# Design review: a minibinder against a Hymenobacter YceI-like protein

The target is a lipid/polyisoprenoid-binding YceI-like domain-containing protein from Hymenobacter, and the sequence used may be just one domain of it. The site is a surface formed mostly by β-strands, together with loop residues and a helical stretch near the C-terminus. The binder is a 63-residue chain of two helices joined by a loop.

Target sequence: MSLPICGLLLSLAGGVTTGLAQGKYMTQKGVVSFFSSSILEDIEAHTEQAAGLIDLQTQQLAFSIPIKSFQFKRTLMQEHFNENYMDSDRFPKSSFRGKILDFDPATLASGQSQRVTVEGDLTIHGVTKHLTVTGALQQQSGQLMVNAYFSVAPADYGIEIPLLVRENIAKIVGIKVVMSCEAVSQLTAK

Starting binder: GLEELKREHERLVREYEAAVNDAIKKIGDKDPGAEDAHDEVFRLLRKLTKVQKERREEEARLQ

Backbone model:
Amino acid sequence: MSLPICGLLLSLAGGVTTGLAQGKYMTQKGVVSFFSSSILEDIEAHTEQAAGLIDLQTQQLAFSIPIKSFQFKRTLMQEHFNENYMDSDRFPKSSFRGKILDFDPATLASGQSQRVTVEGDLTIHGVTKHLTVTGALQQQSGQLMVNAYFSVAPADYGIEIPLLVRENIAKIVGIKVVMSCEAVSQLTAK
Amino acid sequence: GLEELKREHERLVREYEAAVNDAIKKIGDKDPGAEDAHDEVFRLLRKLTKVQKERREEEARLQ
């Protein structure tokens, strides 16, 4: 356990100090990828514009992903994704808000990666589902590194993929999250 | 001028830090306004970044 964490806890008695954003981390360049393989075609895309906010003190986090920021190799697939699958004009963003359940400050302070459980609400296509995700946190060079991988079924979010409907088989989309977050205090000091 | 940019920077820092705290509180409270508060944080960050760039450019011009 690092001394700054202990010192912060001991100093909470007096009040609010202007400019203190300790334990709060952000990025506008979060990378989110998804992949689904079907009998007929592969669906694969990524974005580098996910916006994340993480407060290690309260262990709360949120992410927002502009759906139109997803890049596909083929323009037609990108148009289908936005117009036919996600209805991105009506639902321009996917979002998550939740809490880190099993965070160990001492492991983070050591610079070692730690596996964590995150529980919260994921909204896709206007549908919100509660889920639990395993991820990893690591602090390096003043940045908070976040990694997670999890799966969703598009049907759970009211998303129909016409090629898959005929097979009467639930399809799974894998989602990978990789973020390098900067401290809020570092961002304001520039 | 440079002094105006410095004052605007200081003002935006205060607004931005307040918005971050507001977003964190709303996320924890499961407030229906949490998503809007999250968006406001990043809108303010974009404004702050623009002013920081303009300030550096004005400093360089006055060199």

All structures and effects described here come from computation, and none from experiment. Each step alters the template, meaning the best design so far, and is judged against it. Substitutions are always in the binder.

## 1. Thr49Gln

Thr49, on the binder's second helix, has no persistent contact with the target. The predicted effect of Thr49Gln on binding is strongly favorable, and this design becomes the template.

Gln49 hydrogen-bonds to Gln28 in a target loop, and the binder's Phe42 gains contact with the target's Thr27. The longer side chain probably bridges a gap that threonine cannot, bringing an amide to a partner that can both donate and accept hydrogen bonds.

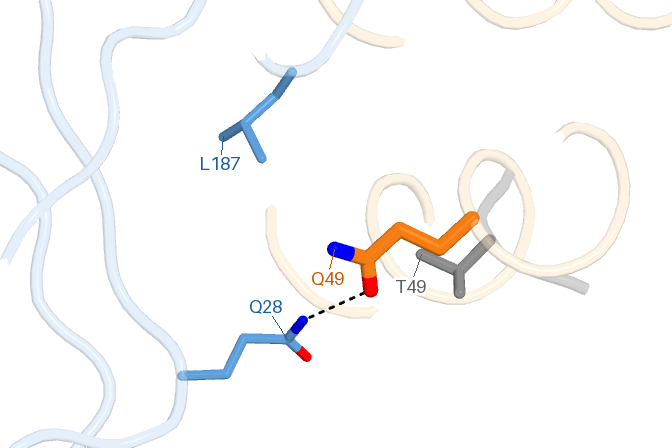
Thr49Gln beside target Gln28 and Leu187, with the old side chain in gray, the new one in orange and target residues in blue. Here and below, any dashes link polar atoms that lie close in one sampled model; the text follows the consensus of the predictions, so the two can differ.

## 2. Gln49Met

Gln49Met replaces the amide that bonds to the target's Gln28 with a thioether. The prediction is for worse binding, so Gln49 stays.

Met49 only grazes Gln28. Methionine has about the reach of glutamine but is a poor hydrogen-bonding partner, which suggests that this position needs polarity as well as length.

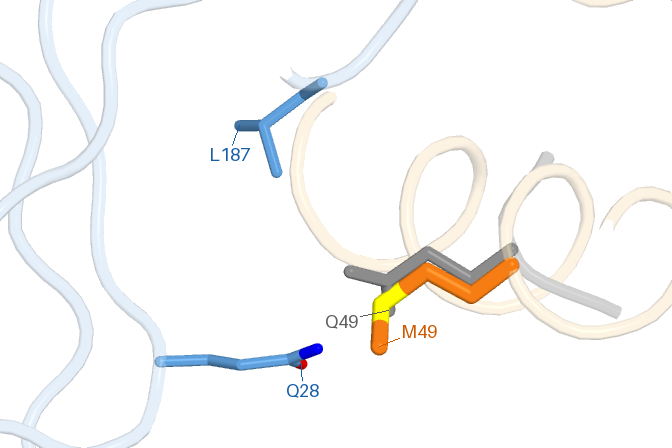
Gln49Met with target Gln28 and Leu187.

## 3. Glu17Met + Arg46Glu

Glu17, on the first helix, rests against the target's Thr188, while Arg46, on the second, just brushes the target's Gln28. Compared with the template, Glu17Met + Arg46Glu is modelled to bind less well, and neither substitution is kept.

Met17 touches both Val184 and Thr188 of the target. Glu46 forms a hydrogen bond to Gln28, and the binder's Gln49 loses its own. Glu46 may be displacing a more useful partner, although the two substitutions cannot be judged separately.

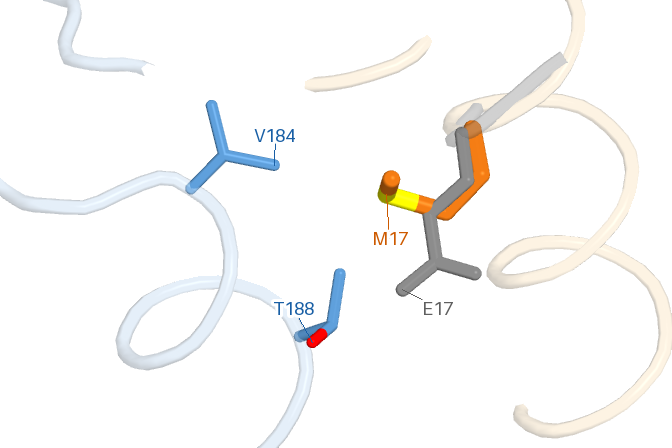
Glu17Met, one substitution of the pair, with target Val184 and Thr188.

## 4. Ala34Trp

Ala34, early in the second helix, touches the target's Arg97. Predicted binding improves after Ala34Trp, and the substitution joins the template.

Trp34 spreads across the target's strand residues Ala62, Ser95, Phe96 and Arg97. The binder's Ile27 gains a backbone hydrogen bond to Arg97, and its Lys30 comes against that arginine despite their like charges. Binder His38 loses its hydrogen bond to the backbone of target Ala51. The broad indole ring probably covers enough of the sheet to outweigh these costs.

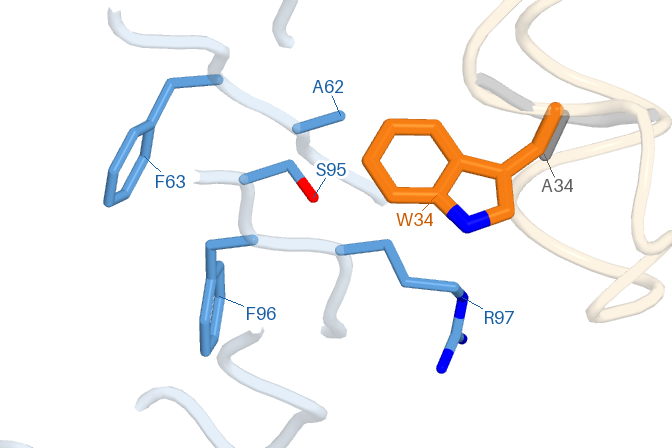
Ala34Trp with target Ala62, Phe63, Ser95, Phe96 and Arg97.

## 5. Leu45Asn

Leu45, in the middle of the second helix, lies against the target's Met26 and Leu187. With Leu45Asn, the binder's computed grip stays about as it was, and the template keeps leucine.

Asn45 retains Met26, gives up Leu187 and hydrogen-bonds to the target's Gln28. The position borders both nonpolar and polar surface, so the new bond may roughly repay the lost hydrophobic contact.

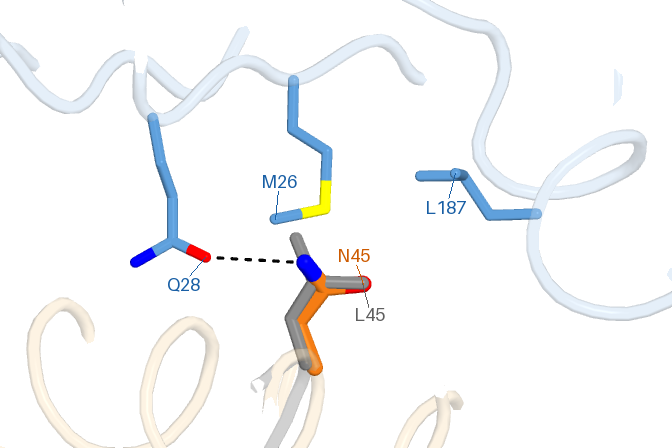
Leu45Asn with target Met26, Gln28 and Leu187.

## 6. Glu35Asn

Glu35, on the second helix, hydrogen-bonds to the target's Ser95. With Glu35Asn in place, the binder is expected to bind about equally well, and the substitution is not adopted.

Asn35 bonds to both Ser95 and Lys93 of the target. The extra bond may be offset by removing a negative charge near that lysine, and hydrogen bonds that compete with water often add little in any case.

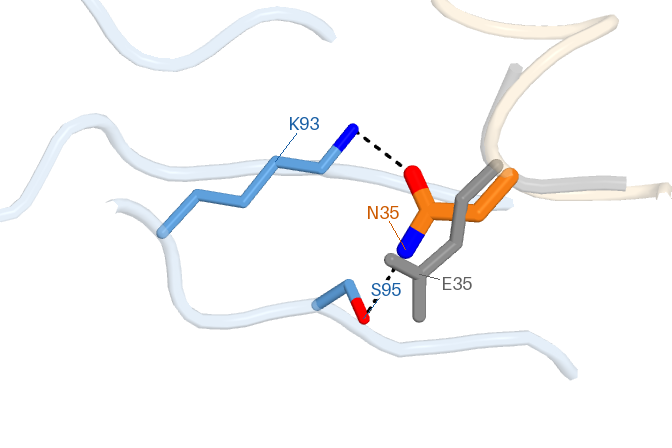
Glu35Asn with target Lys93 and Ser95.

## 7. Ile27Glu + Arg55Lys

Ile27, near the end of the first helix, contacts the target's Ala62 and makes a backbone hydrogen bond to its Arg97. Arg55, late in the second helix, bonds to the backbone of the target's Lys190. The predicted effect of Ile27Glu + Arg55Lys is severely detrimental, and the template stands.

Glu27 keeps both of isoleucine's contacts, whereas Lys55 hardly reaches Lys190. The binder's Ile24 gains a backbone hydrogen bond to target Gln60, and its His38 loses contact with target Leu53. Pressing a carboxylate against nonpolar Ala62 could be costly, as could losing the arginine's bond, and this step alone cannot apportion the damage.

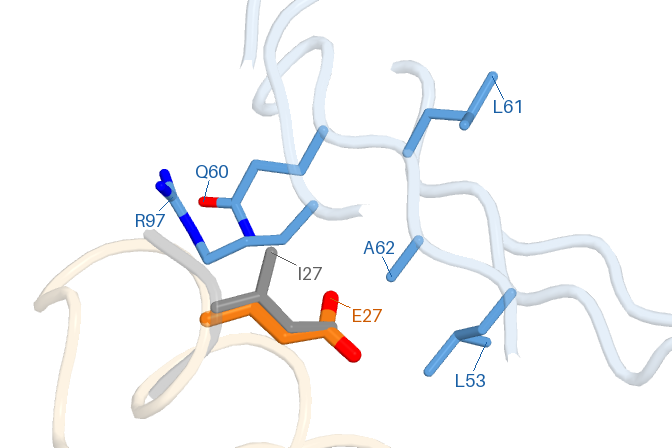
Ile27Glu, one substitution of the pair, with target Leu53, Gln60, Leu61, Ala62 and Arg97.

## 8. Arg56Gln

Arg56, toward the end of the second helix, has only glancing contact with the target's Lys190. For Arg56Gln the prediction is no real difference, so arginine remains.

Gln56 is just as loosely engaged. Removing a positive charge near a lysine might help in principle, but this position seems too peripheral for it to matter.

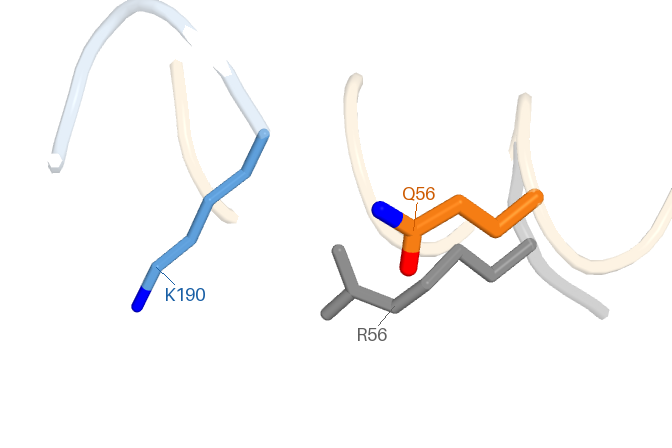
Arg56Gln with target Lys190.

## 9. His38Phe

His38, on the second helix, sits against Ala51, Leu53 and Phe63 in the target's strands. His38Phe is modelled as roughly equivalent to the template and is not carried forward from this step.

Phe38 keeps those contacts and adds the target's Gly52, Ala62 and Ser64. A nonpolar ring looks well suited to this largely hydrophobic patch, and the contacts do not explain why the wider footprint brings no gain.

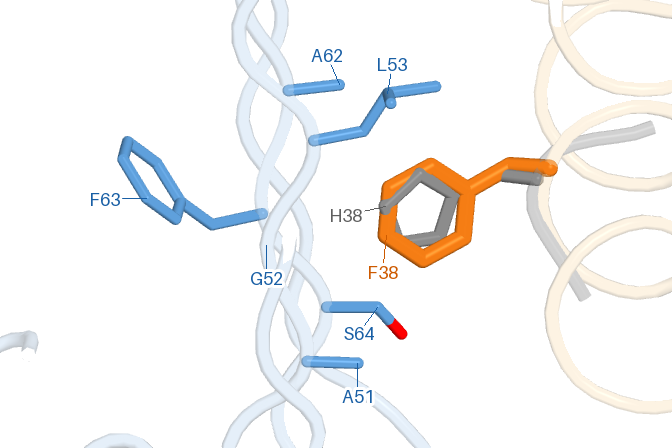
His38Phe with target Ala51, Gly52, Leu53, Ala62, Phe63 and Ser64.

## 10. Trp34Ala + Gln52Arg

Trp34 covers the target's Ala62, Ser95, Phe96 and Arg97. Gln52, on the same helix, hydrogen-bonds to the backbone of target Leu187 and Lys190 and also leans on Lys190. Predicted binding deteriorates sharply after Trp34Ala + Gln52Arg, and both are discarded.

Ala34 scarcely touches Arg97. The binder's Ile27 and Lys30 lose their contacts with that arginine, while its Asp31 and His38 recover their earlier hydrogen bonds. Arg52 bonds to the backbone of target Leu187 and Ala189 and touches Thr188, but lets go of Lys190. Undoing step 4 probably explains part of the loss. Because the drop is larger than that step's gain, Arg52 may contribute too.

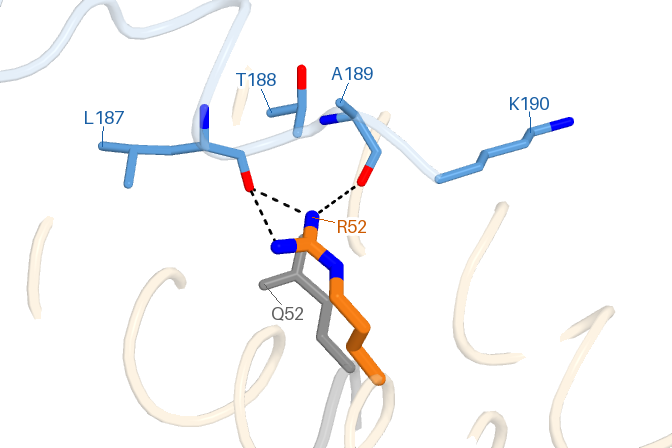
Gln52Arg, one substitution of the pair, with target Leu187, Thr188, Ala189 and Lys190.

## 11. Lys30Glu

Lys30, in the binder's loop, lies against the target's Arg97, bringing two positive charges together. Lys30Glu leaves the computed hold on the target about the same, and lysine is retained.

Glu30 forms a salt bridge with Arg97 but also sits near the target's Asp121. The charge reversal appears to exchange one repulsion for another, which may cancel the benefit of the bridge.

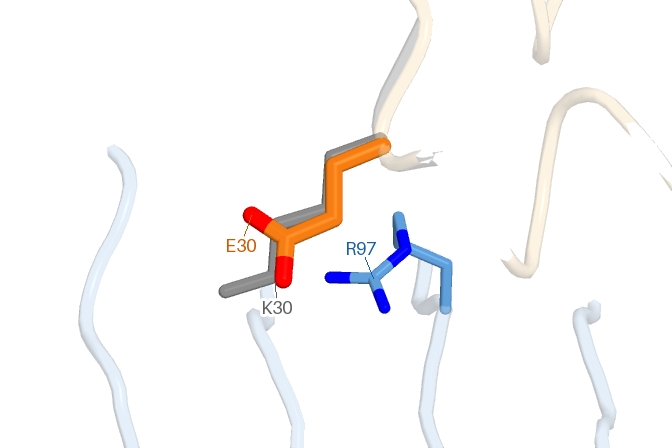
Lys30Glu with target Arg97.

## 12. His38Phe + Phe42Leu

His38 contacts the target's Ala51, Leu53 and Phe63. One helical turn along, Phe42 touches the target's Met26, Thr27, Gln28, Ala51 and Gly52. With His38Phe + Phe42Leu in place, the binder is expected to bind better, and both enter the template.

Phe38 makes the same broad contact as in step 9, while Leu42 touches only Gln28 and Ala51. Since His38Phe alone is neutral on the same template, the gain appears to require Phe42Leu, either by itself or in combination. The smaller leucine may relieve crowding beside the ring at 38, where both positions meet target Ala51.

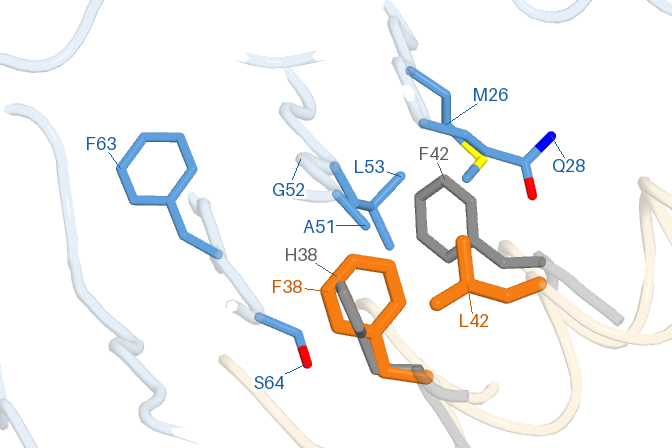
His38Phe + Phe42Leu with target Met26, Gln28, Ala51, Gly52, Leu53, Phe63 and Ser64.

## 13. Leu48Lys

Leu48, on the second helix, rests on Thr188 in the target's helical stretch. The predicted effect of Leu48Lys is unfavorable, so leucine stays.

Lys48 trades that contact for a hydrogen bond to the backbone of target Leu187, and the surrounding bonds rearrange. The binder's Gln52 switches from Leu187 to the backbone of target Ala189. Binder Glu17 gains a bond to Thr188 as binder His9 loses one to its backbone, and binder Arg46 replaces Gln49 as the partner of target Gln28. A charged group probably fits poorly where leucine supplies nonpolar cover. As in step 3, the predicted weakening coincides with loss of the Gln49 bond.

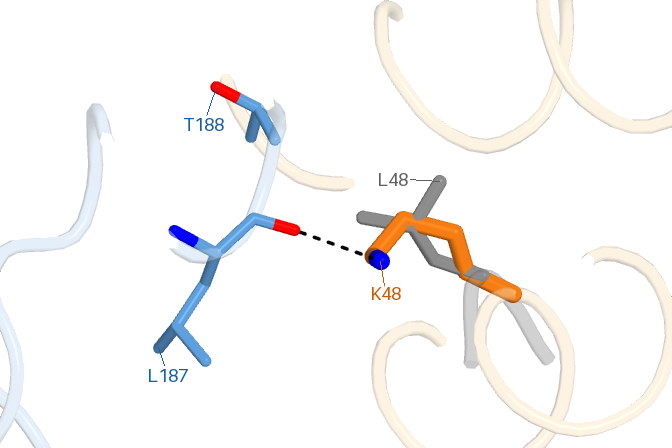
Leu48Lys with target Leu187 and Thr188.

## 14. Asn21Ser

Asn21, on the first helix, makes only marginal contact with the target's Lys24. The modelled verdict on Asn21Ser is no appreciable change, and the template is left alone.

Ser21 is equally marginal. The binder's Val20 gains contact with Lys24 and its Arg46 bonds to target Gln28, with no evident benefit. Position 21 appears to sit at the rim, where either small polar residue serves.

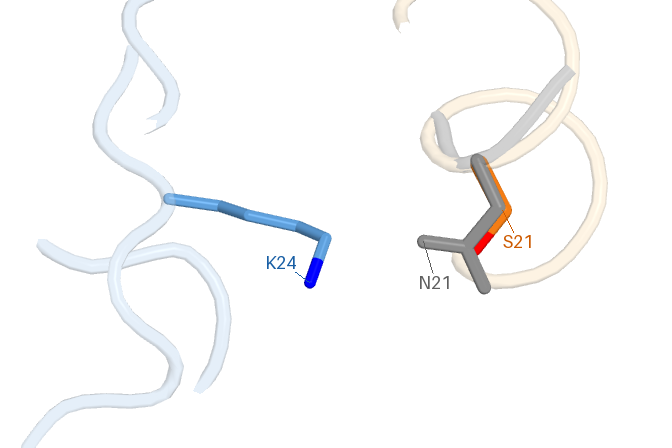
Asn21Ser with target Lys24.

## 15. Val13Ala + Arg55Lys

Val13, on the first helix, touches the target's Thr188, and Arg55 bonds to the backbone of the target's Lys190. Relative to the template, Val13Ala + Arg55Lys gives comparable predicted binding and is not taken up.

Ala13 still reaches Thr188, and the binder's Glu17 gains a hydrogen bond to it. Lys55 again all but loses Lys190. That this is tolerated points to Ile27Glu as the likelier cause of the drop in step 7, though the templates differ and neither substitution is tested alone.

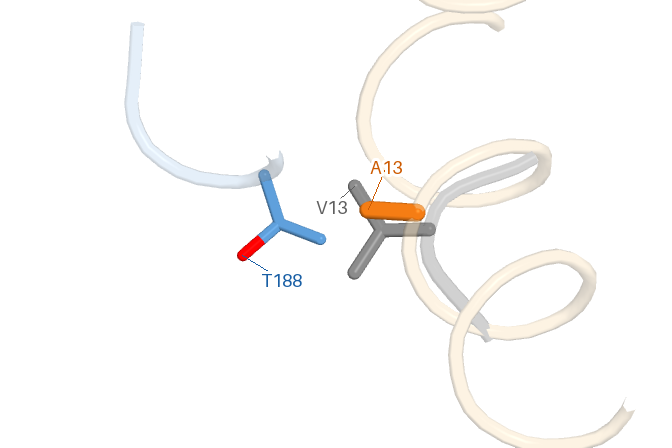
Val13Ala, one substitution of the pair, with target Thr188.

## What this target wants from a binder

The best design is the template from step 12, carrying Ala34Trp + His38Phe + Phe42Leu + Thr49Gln. It is predicted to bind far better than the starting design, and its interface is modelled with confidence.

Final binder: GLEELKREHERLVREYEAAVNDAIKKIGDKDPGWEDAFDEVLRLLRKLQKVQKERREEEARLQ

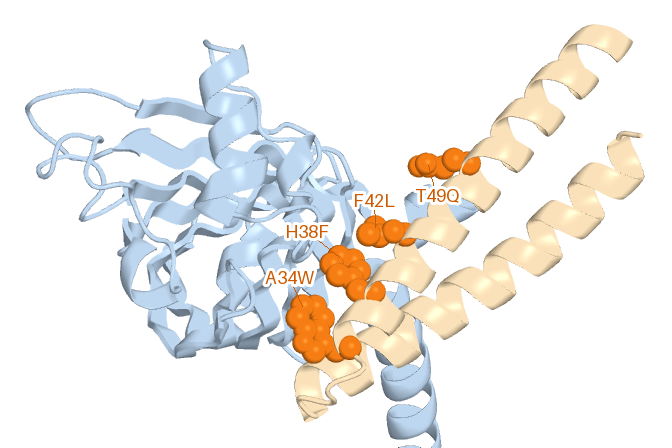
The whole final complex, with the target in pale blue, the binder in pale orange and side chains that differ from the start as orange spheres.

The predictions favor a second helix that lays nonpolar side chains across the target's strands and reaches its loop with an amide. Binder position 49 does best with glutamine, bonded to target Gln28, and position 34 with a large aromatic over target Ala62 and Ser95 to Arg97. Phenylalanine at 38 with the smaller leucine at 42 suits the patch around target Ala51.

At the target's C-terminal end, the models favor leucine at binder position 48 against Thr188 and, less certainly, glutamine at 52 for backbone hydrogen bonds. Binder position 27 probably needs to stay nonpolar against target Ala62. The binder's Tyr16, Ile24 and Val41 add packing and its Asp39 forms a salt bridge with target Lys93, but their importance is untested. Binder positions 21, 30, 35, 45 and 56 tolerate the alternatives tried, as do 13 and 55 when changed together.

The predictions argue against lysine at 48, methionine at 49 and, more tentatively, glutamate at 27 or neighbors that take target Gln28 away from the binder's Gln49. They also caution against adding contacts for their own sake, since several new hydrogen bonds and a salt bridge bring no computed gain.